Designing a nanobody against a Rheinheimera DUF4920 protein

The target is a DUF4920 domain-containing protein from Rheinheimera, and the sequence used may represent just one domain of it: MLKTLLAVTSAGLLFTAHAATLFGAAVDKTTVIPVEQLLVQPASYLDKVVTISGKIDSICSKQGCWMKFTANSEQGPFRIKVRDGDMVFPLSAKGKTAYATGTVRLWSQGEDEPDAYQLYPTAVEIAD

The site of interest combines a helical stretch with neighbouring strands and loops. The binder is a 116-residue nanobody, which starts as: QVQLQESGGGLVQAGGSLRLSCVASGRISDSYIFVWFRQAPGKERKFVAAISRRRTYYAESVKGRFTISRDNAKNTVHLQMNSLKPEDTAVYYCHSYNRSTGLAYWGKGTQVTVSS

Predicted starting complex, target first:
Amino acid sequence: MLKTLLAVTSAGLLFTAHAATLFGAAVDKTTVIPVEQLLVQPASYLDKVVTISGKIDSICSKQGCWMKFTANSEQGPFRIKVRDGDMVFPLSAKGKTAYATGTVRLWSQGEDEPDAYQLYPTAVEIAD
Amino acid sequence: QVQLQESGGGLVQAGGSLRLSCVASGRISDSYIFVWFRQAPGKERKFVAAISRRRTYYAESVKGRFTISRDNAKNTVHLQMNSLKPEDTAVYYCHSYNRSTGLAYWGKGTQVTVSS
Repeated sequence: MLKTLLAVTSAGLLFTAHAATLFGAAVDKTTVIPVEQLLVQPASYLDKVVTISGKIDSICSKQGCWMKFTANSEQGPFRIKVRDGDMVFPLSAKGKTAYATGTVRLWSQGEDEPDAYQLYPTAVEIAD
Repeated sequence: QVQLQESGGGLVQAGGSLRLSCVASGRISDSYIFVWFRQAPGKERKFVAAISRRRTYYAESVKGRFTISRDNAKNTVHLQMNSLKPEDTAVYYCHSYNRSTGLAYWGKGTQVTVSS
């Protein structure tokens, strides 16, 4: 009775409390913009803090230092890029929904290379 | 792979008008959004206007004064600037964003100076 009760109650309660994985600060869910909406006209969000949502399509395999959200068939993927390795996203998160609060920036790939829009997050929440 | 060249900048008195042009070279598809940004000395660049295949977008500070348009046959985007104010003085950059690839391209800029 005592051994079985303690084992069941401890294990059962602990893993039911974790529905999401959190990185950095708290995600600001006051206004959430689906990534598809951001990508309609990303230039109007440049240098602004937003919270976006999307489905994780891919994660950096080396250090987990970025993830990409899936967009619709007319729009390419959108990158969430972590500065200085502040967050490391697990590869097991592919296919899950995530929320990211951060600043929309243009990423320079080199002096003569084209830029790309991406988000530099301060907070990420990956849902189960 | 996309090159953008601006023209039409210059010196104009307050209340006057200018028409900027941006000619795109290279392969252009309906996936491209064209944008005008501006940057005054020592300031951050600011969004001015954008045009996709179907819609136009304007910063609040230019609505009703500026009109963006697109001539797909000539791969050209225009910015008609009316009722110009000294605070419109900046280098104006043509910018293009491909929604399918996520890549973005910049022109070298054209100076607009509005004297009081």

Numbering runs sequentially along each chain and follows no antibody scheme. On the target, the helical part of the site lies between Leu39 and Ser44, a loop carries Glu74 to Pro77, and strands supply Asp47, Phe78, Leu106 and Asp115 to Tyr117. All structures and binding effects described here, however plausible, are computed predictions rather than measurements. Each candidate is built on the current lead, the best design so far, and compared with it.

Does the p.Arg99Thr+p.Gly102Leu candidate retain, exceed or fall short of the binding of the starting design? It is predicted to exceed it by a wide margin. The starting nanobody has no reliable placement on the target, whereas this candidate docks with both new CDR3 residues engaged. Thr99 forms a backbone-to-backbone hydrogen bond with target Gly76. Leu102 does the same with target Tyr117 and rests its side chain against target Leu39 and Phe78.

Leucine offers a hydrophobic surface that glycine lacks and may also steady the loop, but the mutations arrive together, so neither can take the credit alone. Both are carried forward in the new lead.

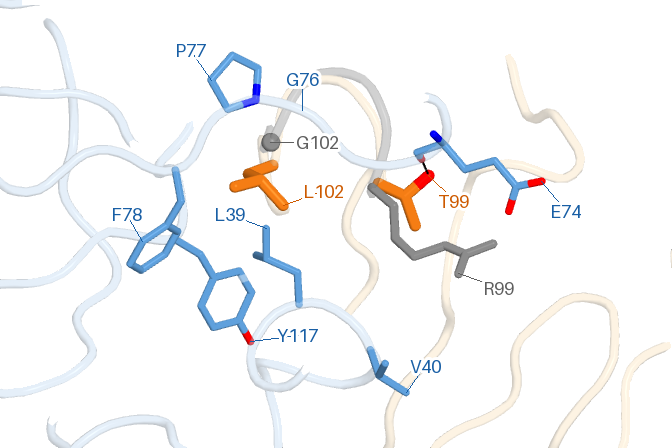
The p.Arg99Thr+p.Gly102Leu mutations, with old side chains in gray, new ones in orange, and target residues including Leu39, Gly76, Phe78 and Tyr117 in blue. Only one of the repeated predictions is pictured each time, with dashes for its possible hydrogen bonds; the discussion ignores those that don't recur across predictions.

What would you expect if p.Tyr97Lys were applied to the current lead? Expect much weaker binding, according to the prediction. Tyr97 in CDR3 lies against target Pro42 and Tyr117, and with lysine there the nanobody no longer docks convincingly. A flexible, charged chain is probably a poor substitute for an aromatic ring beside these cyclic side chains. The lead keeps Tyr97.

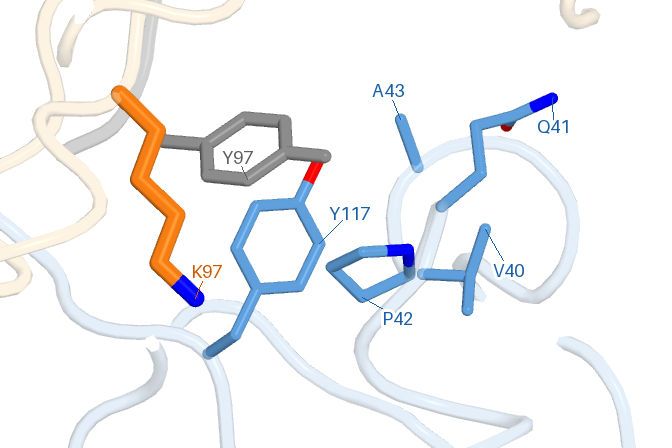
The p.Tyr97Lys mutation, overlaid on the earlier design's pose, with target Gln41, Pro42 and Tyr117.

How does p.Ala50Glu affect the binder's recognition of the target? Predicted recognition suffers badly. Ala50 in CDR2 sits against target Gln41, while the glutamate candidate finds no dependable binding position. A larger, charged side chain may be hard to accommodate where a methyl group fits, and the mutation is dropped.

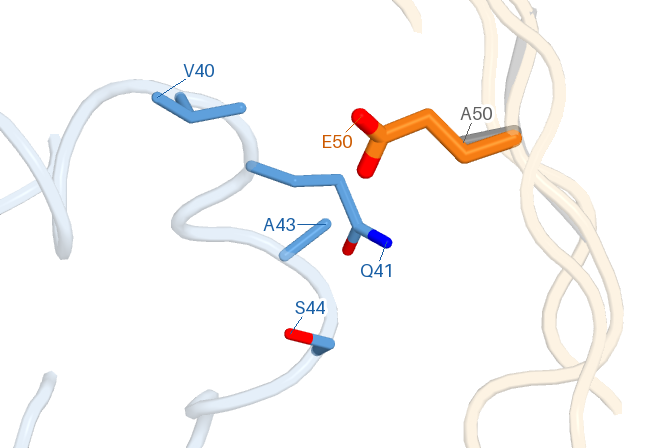
The p.Ala50Glu mutation, overlaid on the earlier design's pose, with target Val40, Gln41, Ala43 and Ser44.

If p.Leu102Val is introduced, what happens to binding? Computed binding decreases sharply. Binder Leu102 touches target Leu39 and Phe78 while its backbone bonds to target Tyr117, but with valine the whole arrangement becomes uncertain. Valine is also hydrophobic, yet it is shorter and branches nearer the backbone, so it probably fits this patch less well. Leucine stays.

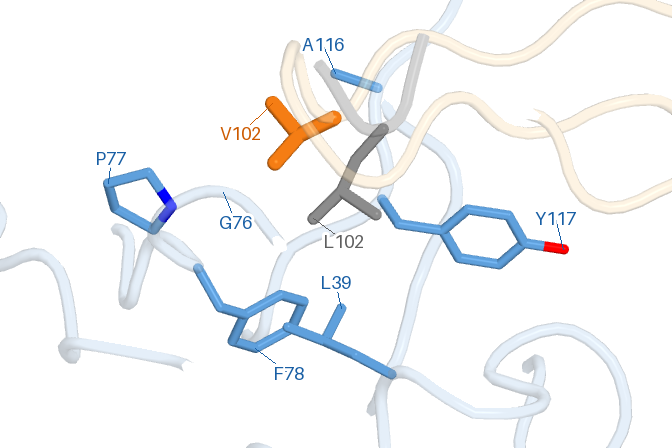
The p.Leu102Val mutation with target Leu39, Phe78 and Tyr117.

After p.Tyr105Trp, does the nanobody bind more or less avidly? Less avidly, the prediction suggests. This CDR3 position leans on target Pro114 whether it holds tyrosine or tryptophan. Aromatic rings generally pair well with proline, and the contacts do not explain the decline. The current lead is unchanged.

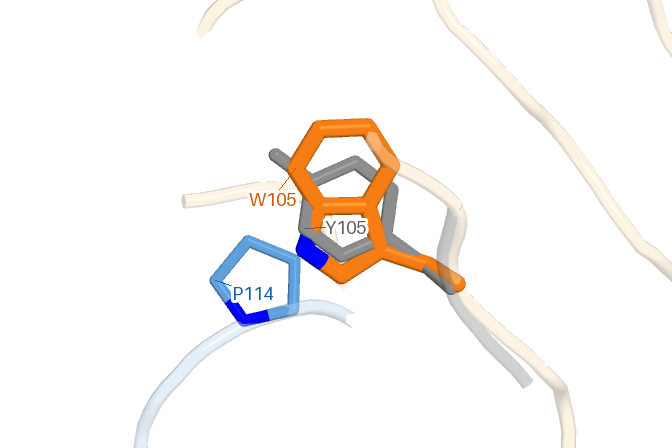
The p.Tyr105Trp mutation with target Pro114.

Does p.His95Val give better affinity than the current lead has? No, predicted affinity is far poorer. His95, at the base of CDR3, both presses against target Tyr117 and hydrogen bonds to it. The valine candidate cannot be placed with confidence, plausibly because its side chain has neither a flat ring nor polar atoms to offer the tyrosine. Histidine is retained.

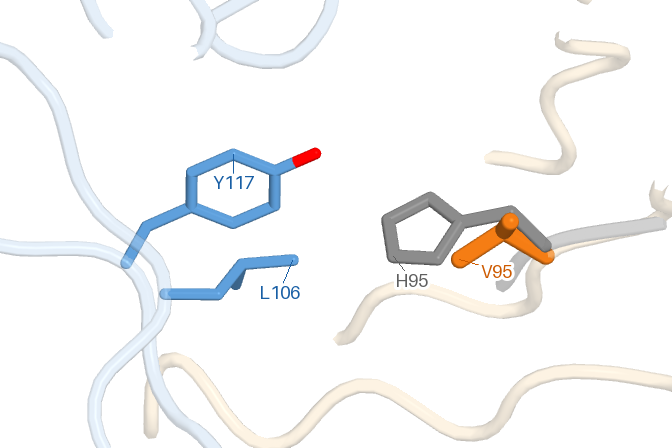
The p.His95Val mutation, overlaid on the earlier design's pose, with target Leu106 and Tyr117.

Does the p.Ala50Met candidate match, exceed or fall short of the current lead? Its modelled binding falls far short. The contact between binder Ala50 and target Gln41 again gives way to an unresolved complex. Since uncharged methionine fares poorly just as glutamate does, size is a likelier shared cause than charge. Alanine remains.

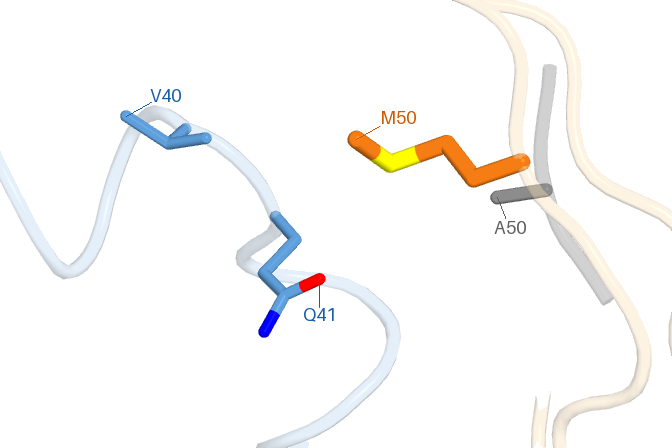
The p.Ala50Met mutation with target Val40 and Gln41.

What would you expect from p.Leu102Ile? Expect much weaker binding in the model. Isoleucine has the same size as leucine, yet the docking that sets binder Leu102 against target Leu39 and Phe78 is no longer reliable. Isoleucine and valine both branch at the beta carbon, which suggests that this position is sensitive to shape, perhaps because such branching also restricts the backbone that bonds to target Tyr117. The lead keeps leucine.

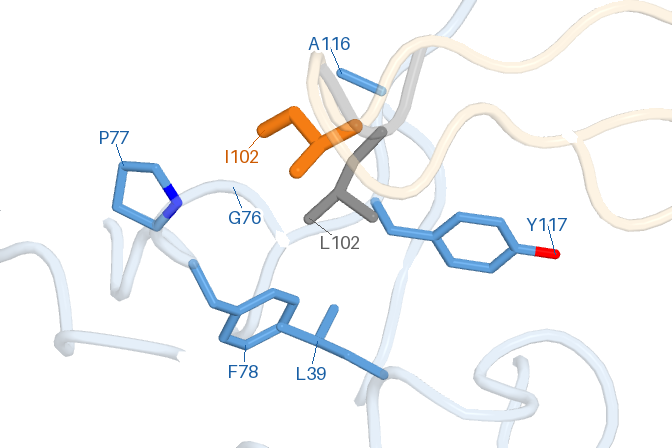
The p.Leu102Ile mutation with target Leu39, Phe78 and Tyr117.

What effect does p.Ser100Arg have on recognition of the target? Predicted recognition improves. Serine and arginine at this CDR3 position make the same main-chain hydrogen bond with target Gly76, so the contacts leave the gain unexplained. A positive charge might suit the loop that bears target Glu74, although no salt bridge from Arg100 appears. This candidate becomes the current lead.

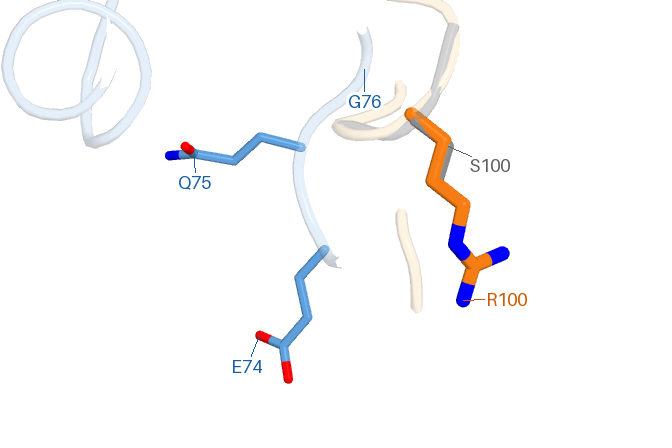
The p.Ser100Arg mutation with target Glu74, Gln75 and Gly76.

Suppose p.Ile33Val is introduced: what happens to binding? Computed binding increases. Ile33 in CDR1 has no consistent contact with the target, and Val33 only grazes target Gln41. So faint a touch hardly accounts for the gain, and it may be that trimming the side chain lets neighbouring residues settle better. Val33 is carried forward in the lead.

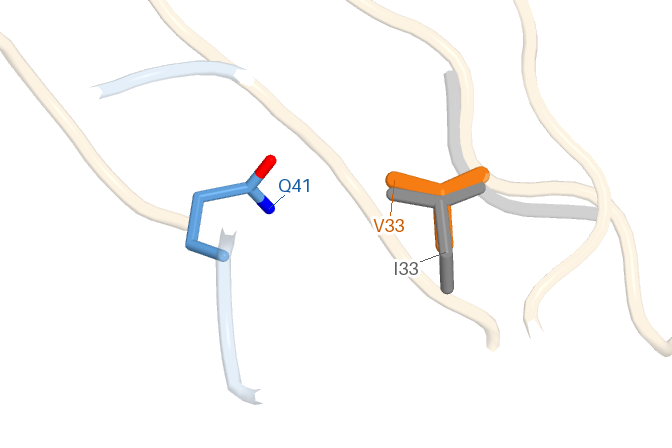
The p.Ile33Val mutation with target Gln41.

After p.Tyr97Ser, is the target bound more or less avidly? Far less avidly, by prediction. In the current lead, Tyr97 hydrogen bonds to target Gln41 and lies against it, as well as against target Pro42 and Tyr117. Serine leaves the nanobody without a well-defined placement. It keeps a hydroxyl group but presumably lacks the reach and surface of the ring, and it is not adopted.

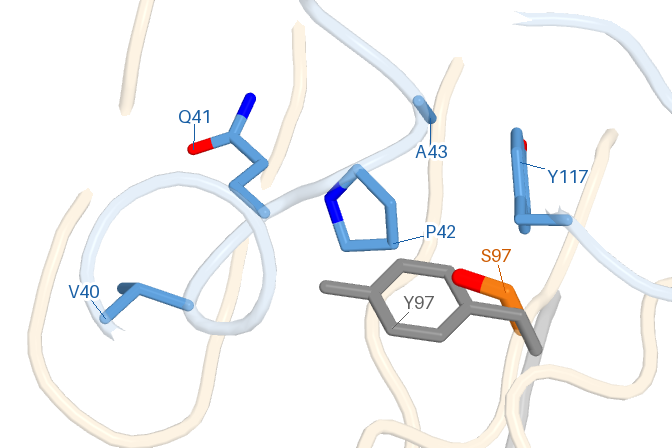
The p.Tyr97Ser mutation with target Gln41, Pro42 and Tyr117.

Does p.Tyr97Ile give better affinity than the current lead has? No, modelled affinity is poorer, though the drop is smaller than with serine. Binder Ile97 still meets target Pro42 and Tyr117 and adds target Ala43, but it loses both the hydrogen bond and the packing with target Gln41.

The effect also spreads: binder Phe47, Tyr57 and Ala104 lose their packing against target Gln41, Val40 and Leu106, respectively. Hydrophobic bulk seems to do only part of tyrosine's job, so Tyr97 stays.

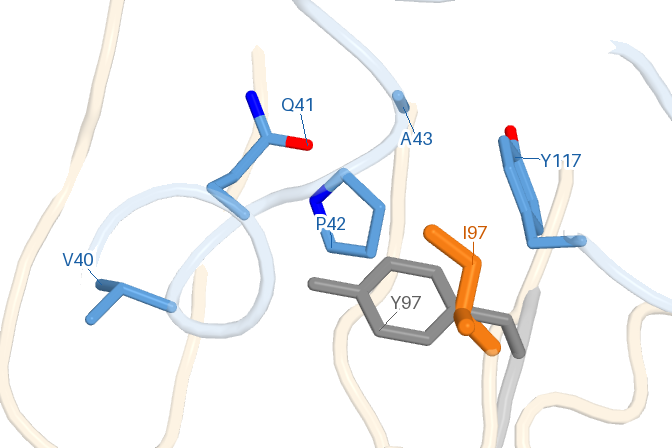
The p.Tyr97Ile mutation with target Gln41, Pro42, Ala43 and Tyr117.

Does the p.Tyr97Ala candidate retain, exceed or fall short of the current lead's binding? It is predicted to fall far short. Alanine removes the ring and hydroxyl that engage target Gln41, Pro42 and Tyr117, and no trustworthy complex emerges. This supports the inference that the position needs a large, mostly nonpolar surface. The lead stands.

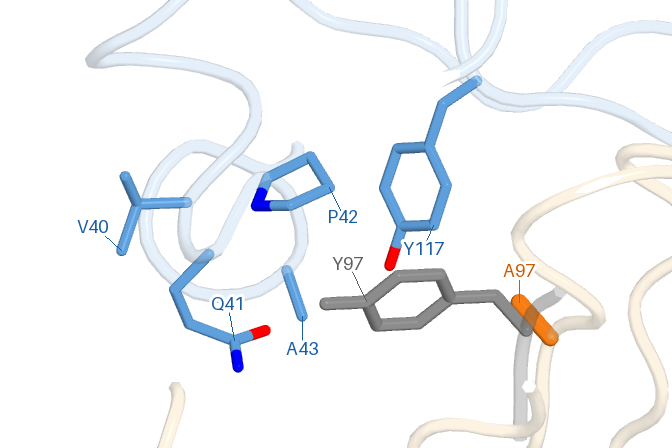
The p.Tyr97Ala mutation, overlaid on the earlier design's pose, with target Gln41, Pro42 and Tyr117.

What would you expect if the binder carried p.Ala104Asn? Much weaker binding is expected. Ala104 in CDR3 nestles against target Leu106 and Tyr117, and its backbone bonds to that of target Asp115. Asparagine still touches Leu106 and hydrogen bonds to the Asp115 backbone, but the pairing of main chains and the Tyr117 contact are gone. Binder Tyr105 also parts from target Pro114. The larger, polar side chain probably displaces this stretch of the loop, and alanine is kept.

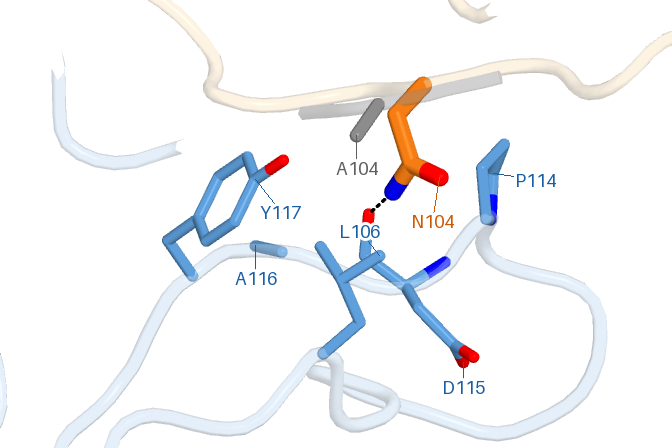
The p.Ala104Asn mutation with target Leu106, Pro114, Asp115 and Tyr117.

How does p.Arg54Gln change recognition of the target? Predicted recognition looks essentially the same. Arg54 in CDR2 forms a salt bridge with target Glu74, whereas glutamine makes no lasting contact. The bridge apparently contributes little, as is common when water competes for charged groups. With no clear gain, the lead keeps Arg54.

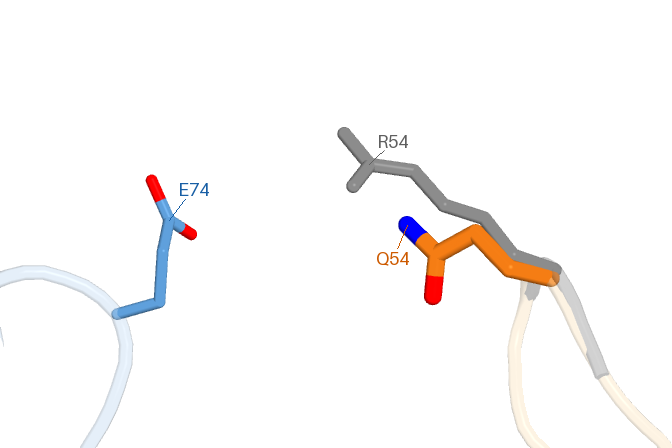
The p.Arg54Gln mutation with target Glu74.

If p.Tyr97Phe+p.Leu102Val is introduced, what happens to binding? Modelled binding decreases greatly. Binder Phe97 stays against target Pro42 and Tyr117 but, lacking the hydroxyl, no longer engages target Gln41. Binder Val102 keeps the backbone bond to target Tyr117 but loses target Leu39 and Phe78, and binder Ala104 loses its packing on target Leu106. Valine alone is very damaging in an earlier lead and could explain this result, so the cost of phenylalanine itself is unknown. Neither mutation is kept.

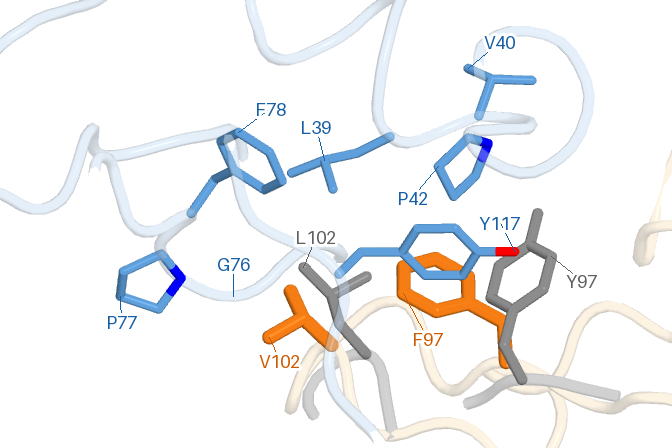
The p.Tyr97Phe+p.Leu102Val mutations with target Leu39, Pro42, Phe78 and Tyr117.

The best design overall carries p.Ile33Val+p.Arg99Thr+p.Ser100Arg+p.Gly102Leu. It has a confidently modelled interface and is predicted to bind far better than the starting nanobody. Its sequence is: QVQLQESGGGLVQAGGSLRLSCVASGRISDSYVFVWFRQAPGKERKFVAAISRRRTYYAESVKGRFTISRDNAKNTVHLQMNSLKPEDTAVYYCHSYNTRTLLAYWGKGTQVTVSS

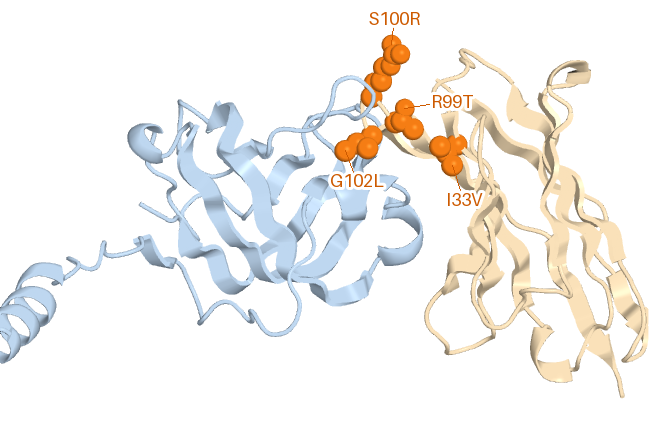
The whole final complex, with the target in pale blue, the binder in pale orange and the side chains that differ from the start as orange spheres.

For this target, the predictions favor a CDR3 that gathers around target Tyr117 and pairs its backbone with target Gly76, Asp115 and Tyr117. The preferred binder residues are histidine at 95 to bond with target Tyr117, tyrosine at 97 to span target Gln41, Pro42 and Tyr117, leucine at 102 to cover target Leu39 and Phe78, and a small alanine at 104 beside target Leu106. Binder Val33 and Arg100 help for less obvious reasons, while Thr99 is never assessed alone.

The nanobody framework also takes part in the modelled interface, although no candidate probes it. Binder Phe37 and Trp106 meet target Leu46, binder Phe47 lies on the helical stretch, and binder Arg45 forms a salt bridge with target Asp47.

The predictions disfavor long side chains at binder position 50, valine at 95, small, charged or aliphatic replacements at 97, beta-branched residues at 102, asparagine at 104 and tryptophan at 105. The salt bridge from binder Arg54 looks dispensable, while close fit against the target's helical stretch and the surface around its Tyr117 appears to matter much more.